# Designing a nanobody against a GntR family regulator

A protein surface that mixes charged and hydrophobic groups poses a double problem: a binder must cover the nonpolar patches without leaving nearby charges unpaired. The site studied here, on a GntR family transcriptional regulator from Micrococcales, was of this kind, with leucines and tyrosines set among arginines and acidic residues. All structures and outcomes came from a structure prediction model, and real binding may differ.

Target sequence: MITLDAADPTPPFEQIRRQLTDEIRSGRLAHGYRLPSVRQLAGDLGIAAGTVARAYAELEQQGLLESSRAGTRVGDIAPIAPEALVAARLYAAALKGLGVGLDDAIRAVRVEWTAAT

Starting nanobody (VHH): EVQLVESGGGLVQPGGSLRLSCAASGRISNILFMGWYRQAPGKGRELVAGIDADTGATGYADSVKGRFTISRDNAKNTLYLQMNSLRPEDTAVYYCAFELPRETLLPRGDYEYWGQGTLVTVSS

The two are predicted to dock like this:
């Protein structure tokens, strides 16, 4: 599920790259999943094909996508461990219940990750 | 389309036990994640227990660890929550939710499905 936010200063190709990375690394797009063609996704999102092509190329360089004559597919990349994903769901739900925004939720994790515990 | 129906809620005394069930009907392919959520009056909805459908990895909110156990019946697409040592603060409407795989990269699909909830009341 790819959505573009025109109010986000992040360029559209980076928004696409980041969202696909998240979907692949979370396991929502499994290894071998067949992506739409560059032209098809660009048409569906209402953007230039070159924007989608750049995002796909960067993901290929990172090994997250693989291209062939048959099309573009999710590469053989290990997803985030399922235990970590379940923990992240619990954390996100708890903070949302407290009214904590995404940026602060990420900042809190960053702070605790560097603490000696 | 997937429909989830919770059952097993009711009135129970503190220290008691209940077992919630969530039966899924309709067309189900692969499931990514299944969870039990609860919402007490005047509070936000919180995830109390979750299970990764592929590996069976589980997680629990700190408030229920050691008292609640999530499980599933693979053959029946049924999710369970065994609730032991119930406390008044466990009083809430309990919901099950399933997350299914993406079939498209566009936001037209509904990939999260929720039941209508079952009330659990823990009162002395």
């Amino acid at each position: 599920m790819i959505t573009l936010d025109a109010a986000d200063p992040t360029p559209p190709f980076e928004q696409i790259r980041r969202q696909l990375t998240d979907e692949i690394r979370s396991g929502r797009l499994a290894h071998g999943y067949r992506l739409p063609s560059v032209r098809q996704l660009a048409g569906d999102l209402g953007i230039a094909a070159g924007t989608v092509a750049r995002a796909y190329a960067e993901l290929e360089q990172q090994g997250l996508l693989e291209s062939s004559r048959a099309g573009t597919r999710v590469g053989d990349i290990a997803p985030i461990a399922p235990e970590a994903l379940v923990a992240a769901r619990l954390y996100a739900a708890a903070l949302k219940g407290l009214g904590v925004g995404l940026d602060d939720a990420i900042r809190a994790v960053r702070v605790e990750w560097t603490a000696a515990t | 389309e997937v429909q989830l129906v919770e059952s097993g809620g009711g009135l129970v005394q503190p220290g008691g036990s209940l077992r919630l069930s969530c039966a899924a009907s309709g067309r189900i392919s692969n499931i990514l994640f299944m969870g039990w959520y609860r919402q007490a009056p005047g509070k936000g909805r919180e995830l109390v227990a979750g299970i990764d459908a592929d590996t069976g990895a589980t997680g629990y909110a700190d408030s229920v660890k050691g008292r609640f156990t999530i499980s599933r019946d693979n053959a029946k697409n049924t999710l369970y929550l065994q609730m032991n040592s119930l406390r008044p603060e466990d009083t809430a409407v309990y919901y099950c939710a399933f997350e299914l795989p993406r079939e498209t990269l566009l936001p037209r699909g509904d990939y999260e499905y929720w039941g209508q909830g079952t009330l659990v009341t823990v009162s002395s």

Residues were numbered sequentially along each chain, without an antibody numbering scheme. The starting nanobody, for which the model found no reliable binding mode, served as the first running best.

## CDR3 and the target's N-terminal region

Round 1 examined E99S and L105I together in CDR3, and predicted binding was diminished. The changes removed a negative charge and moved a side-chain branch closer to the backbone. Neither design docked convincingly, so contacts could not explain the loss or assign it to either change.

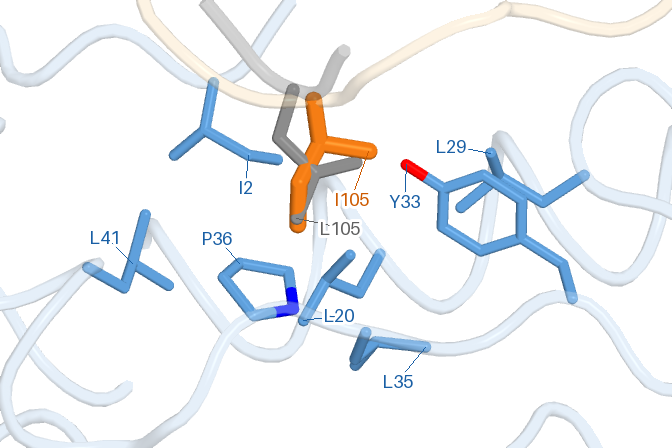
L105I near target Ile2, Leu20, Leu29, Tyr33 and Leu41, with the old side chain gray, the new one orange and target residues blue. The close-ups each come from a single predicted structure, whose polar contacts are dashed; a bond that most other predictions lack is treated as absent in the text.

In round 2, the predicted affinity conferred by T104S exceeded that of the running best, and the change was carried forward. A defined binding mode emerged, with binder Ser104 just grazing target Tyr33. So faint a contact hardly explained the gain; removing threonine's branch may have let CDR3 adopt a more suitable shape.

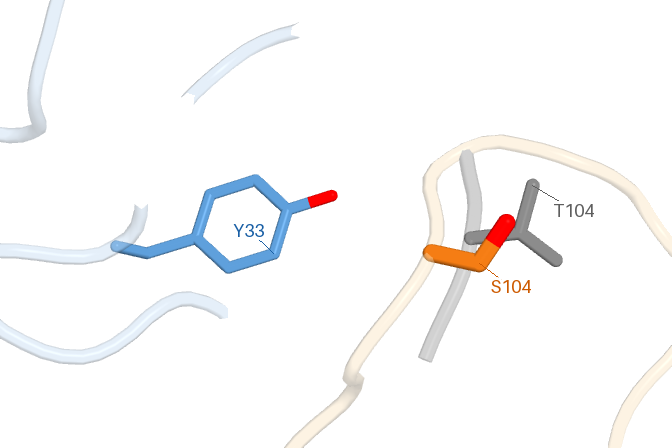
T104S beside target Tyr33.

Round 3 introduced R102S, which severely compromised predicted affinity. Binder Arg102 had lain against target Glu23, Arg28 and Leu29, forming a salt bridge with Glu23 and a backbone-to-backbone hydrogen bond with Arg28. With serine, the complex was no longer reliably modelled. The long, positive side chain appeared to be an anchor, despite the like charge of target Arg28 nearby.

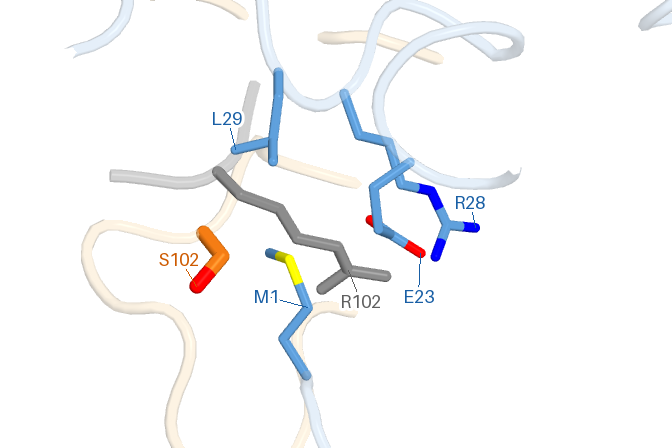
R102S with target Met1, Glu23, Arg28 and Leu29.

Against the running best, the L105V variant of round 4 lost on predicted affinity. Binder Leu105 had nestled among target Leu20, Leu29, Tyr33, Pro36 and Leu41, its backbone hydrogen-bonded to that of target Ile2. The valine variant had no dependable placement. A shorter side chain may have filled this hydrophobic pocket too poorly to hold the complex at this stage.

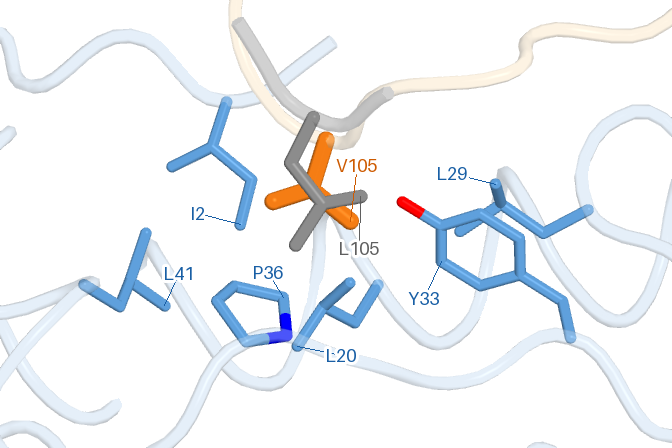
L105V among target Ile2, Leu20, Leu29, Tyr33, Pro36 and Leu41.

## CDR2 and the helix bearing target Pro82

Round 5 examined A57V in CDR2, which greatly enhanced predicted binding and was retained. Binder Ala57 had rested on target Glu83, whereas valine reached both Glu83 and Pro82. The added methyl groups probably made better use of the nonpolar proline ring, outweighing a contact lost between binder Phe33 and target Val86.

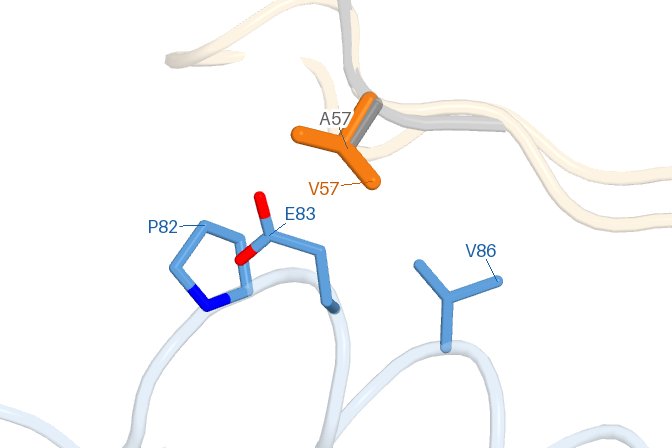
A57V with target Pro82, Glu83 and Val86.

In round 6, the predicted affinity conferred by G59Y with E99D trailed far behind the running best. Binder Gly59 had sat at the edge of contact with target Val86 and Leu90, while binder Glu99 formed salt bridges with target Arg28 and Arg89. The variant could not be docked with confidence. Tyrosine might have crowded the helix, or aspartate might have fallen short of the arginines; this round could not distinguish the two.

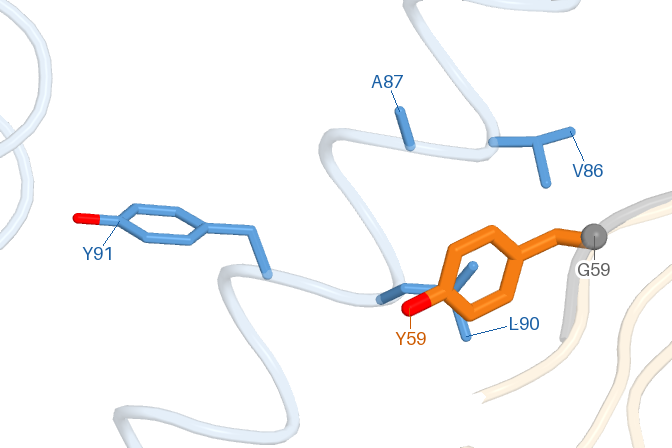
G59Y, laid onto the earlier design's pose, with target Val86, Ala87, Leu90 and Tyr91.

## The surface around target Gly27 and Arg28

Round 7 introduced L32Y in CDR1 and left predicted affinity essentially unaltered. Binder Leu32 had covered target Gly27 and Arg28. Tyrosine kept that coverage, extended it to target Ser26 and hydrogen-bonded to the Ser26 backbone. The new bond may only have replaced one made to water, and leucine stayed.

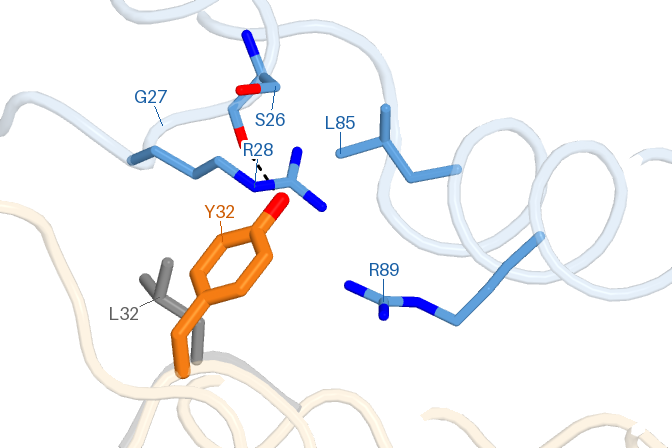
L32Y with target Ser26, Gly27, Arg28, Leu85 and Arg89.

The round 8 variant, carrying T55S and P101R, beat the running best on predicted affinity, and both changes were kept. Binder Ser55 leaned on target Pro82 as threonine had. In CDR3, Pro101 had only brushed target Arg28, whereas Arg101 formed a hydrogen bond to the backbone of target Gly27. That bond was a plausible source of the gain, but neither change was tested alone.

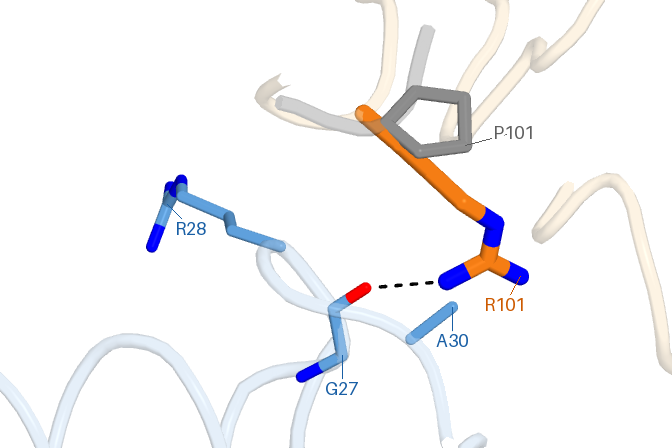
P101R with target Gly27, Arg28 and Ala30.

Round 9 examined R101Y with R102P, and predicted binding was weakened. Binder Tyr101 lay against target Arg28 but gave up the hydrogen bond to Gly27. Binder Pro102 also touched Arg28, yet lost the Glu23 salt bridge, the Met1 contact and the backbone bond to Arg28. Proline has neither a charge nor a backbone NH, which fitted these losses, although the two changes were not separated.

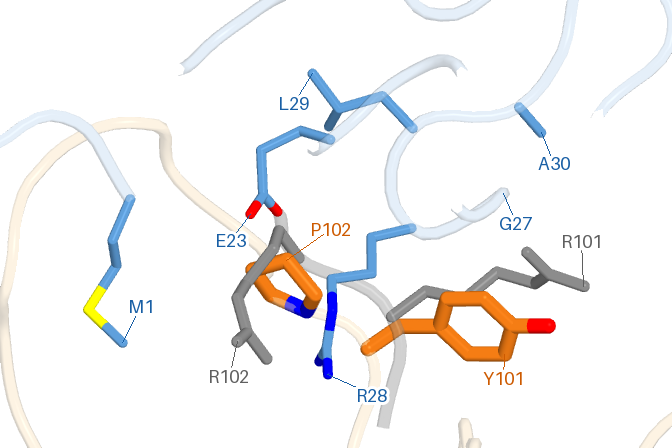
R102P and R101Y with target Met1, Glu23, Gly27, Arg28, Leu29 and Ala30.

## Contacts at target Arg89 and Tyr33

In round 10, the predicted affinity conferred by F33D fell below that of the running best, which was retained. Binder Phe33 had pressed against target Arg89. Aspartate kept contact and added a salt bridge, and the backbone of binder Met34 gained a hydrogen bond to the same arginine. However, binder Glu99 lost its bridge to Arg89. The new acid seemed to displace an existing partner while sacrificing an aromatic face well suited to arginine.

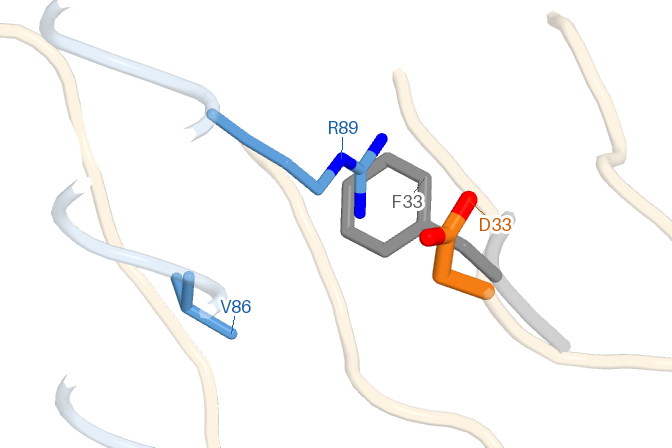
F33D with target Val86 and Arg89.

Round 11 introduced S104K, with predicted affinity about the same, and serine was kept. Like serine, the binder's lysine only skimmed target Tyr33, and a faint contact with Met1 disappeared. Binder Leu105 gained a backbone hydrogen bond to Tyr33 but lost touch with target Leu41. Position 104 apparently had room for a long, flexible side chain but little use for it.

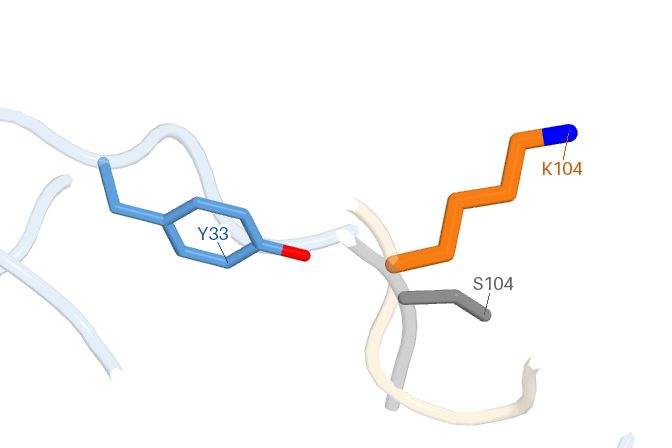
S104K beside target Tyr33.

Against the running best, the E99D variant of round 12 roughly tied on predicted affinity and was not adopted. Binder Asp99 preserved the salt bridges with target Arg28 and Arg89, so either acid could reach. This pointed to G59Y as the likelier cause of the loss in round 6, although the background had since changed.

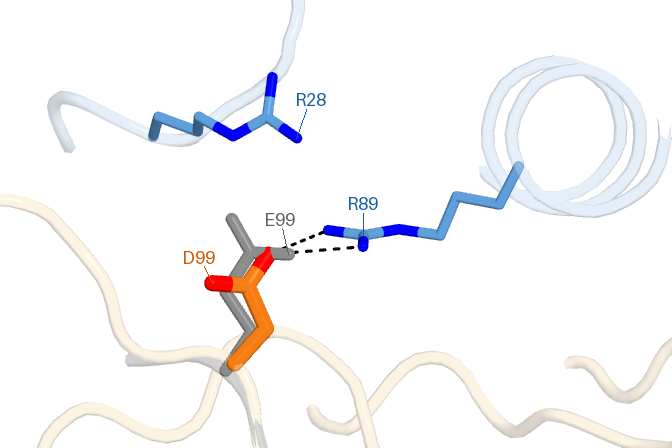
E99D with target Arg28 and Arg89.

Round 13 examined D52Y in CDR2, and predicted binding was largely unaffected. Binder Asp52 had contacted target Pro82. Tyrosine instead lay along target Leu85, Val86 and Arg89 and hydrogen-bonded to Arg89. The contacts did not explain why broader coverage brought no gain, and aspartate remained.

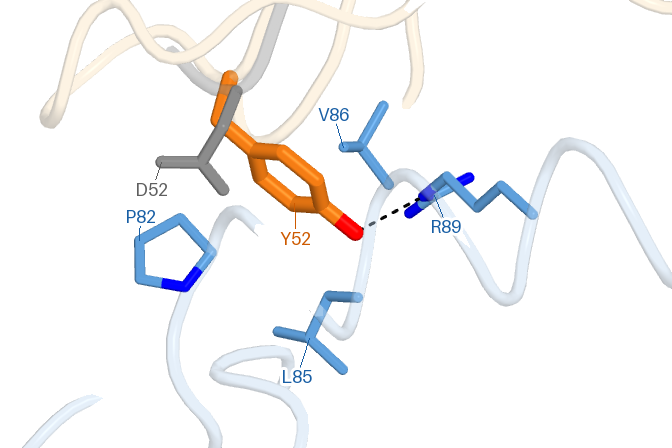
D52Y with target Pro82, Leu85, Val86 and Arg89.

In round 14, the predicted affinity conferred by F33W about equalled that of the running best, so phenylalanine stayed. The binder's tryptophan likewise rested on target Arg89. Binder Leu47 gained contact with target Ala93 and binder Val57 with target Val86, while binder Asp52 parted from Pro82. Together with F33D, this suggested that an aromatic face mattered more than ring size.

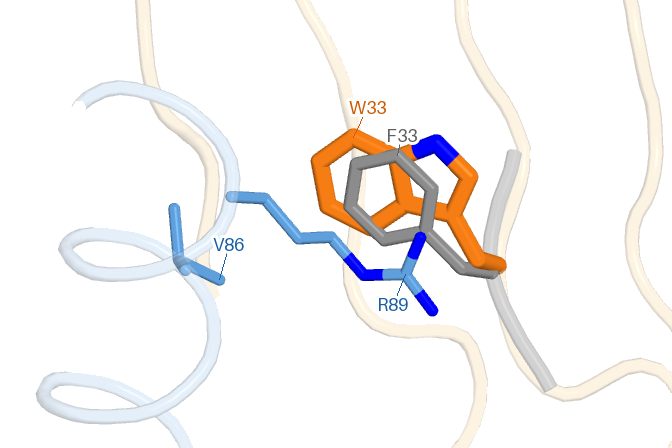
F33W with target Val86 and Arg89.

## CDR1 and CDR3 along the target's N-terminal region

Round 15 combined P107L and R108Y, leaving predicted affinity about level, and neither was kept. Binder Pro107 had grazed target Met1, and Arg108 had no persistent partner. Afterwards, Leu107 made no stable contact and Tyr108 grazed Met1, while binder Leu105 lost contact with target Leu41. Both positions appeared peripheral.

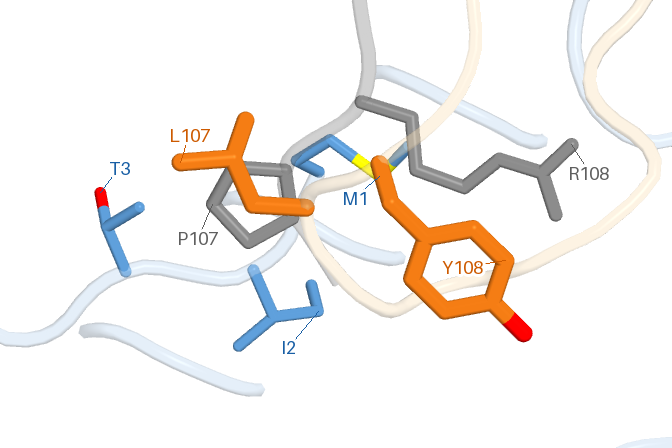
P107L and R108Y near target Met1, Ile2 and Thr3.

Against the running best, the L32S variant of round 16 lost on predicted affinity and was set aside. Binder Leu32 had lain against target Arg28, whereas serine made no lasting contact with the target. Since tyrosine had been tolerated here, the position seemed to need enough bulk to reach the arginine.

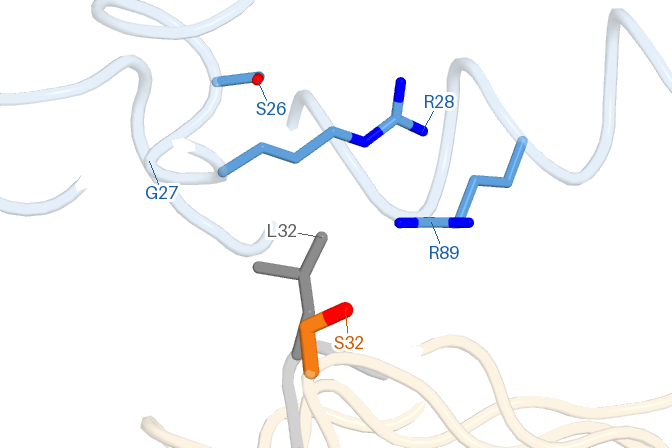
L32S with target Ser26, Gly27, Arg28 and Arg89.

Round 17 examined R101Q with L105V; predicted binding was little affected, and the running best stood. Binder Gln101 kept the hydrogen bond to the target Gly27 backbone, suggesting that the bond did not require a charge. Binder Val105 retained the backbone bond to target Ile2 and contacts with Leu20, Leu29, Tyr33 and Pro36. It lost Leu41 but gained packing on Ile2 and a backbone hydrogen bond to Tyr33. The contrast with round 4 might have reflected firmer anchoring elsewhere, or compensation by R101Q.

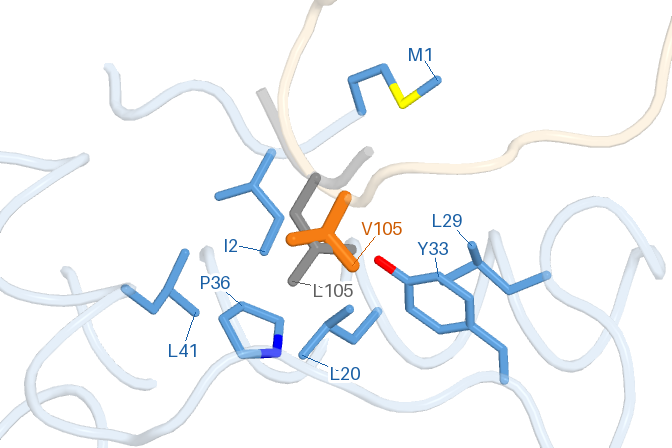
L105V with target Met1, Ile2, Leu20, Leu29, Tyr33, Pro36 and Leu41.

## The complete interface

The best design overall was that of round 8, carrying T55S, A57V, P101R and T104S. Its predicted binding was far stronger than that of the starting nanobody, and its interface was modelled with confidence.

Final nanobody: EVQLVESGGGLVQPGGSLRLSCAASGRISNILFMGWYRQAPGKGRELVAGIDADSGVTGYADSVKGRFTISRDNAKNTLYLQMNSLRPEDTAVYYCAFELRRESLLPRGDYEYWGQGTLVTVSS

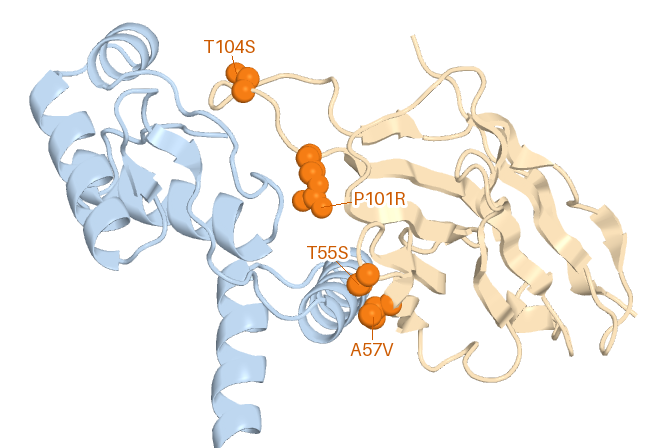
The final complex, with the target pale blue, the binder pale orange and side chains that differ from the start shown as orange spheres.

The predictions favored a binder that paired the target's charges through CDR3: arginine at 102 for target Glu23, and either acid at 99 for target Arg28 and Arg89. They also favored a hydrogen-bond donor at binder 101 for the target Gly27 backbone. Leucine at binder 105 was the most dependable choice for the pocket around target Leu20, Leu29 and Tyr33, with valine tolerated only in a later, doubly changed variant.

Around this core, the model preferred a bulky residue at binder 32 against target Arg28, an aromatic ring at 33 against target Arg89, valine over alanine at 57 against target Pro82, and serine or lysine over threonine at 104. Binder Asp52 and Ser55 also contacted Pro82, framework Leu47 met target Arg89 and Leu90, and binder Leu106 met target Asp44.

The predictions argued against removing binder Arg102, shrinking residue 32 to serine, placing a competing acid at 33 and, less certainly, adding bulk at 59. Extra contacts from larger aromatic residues at binder 32, 33 and 52 brought no clear predicted benefit.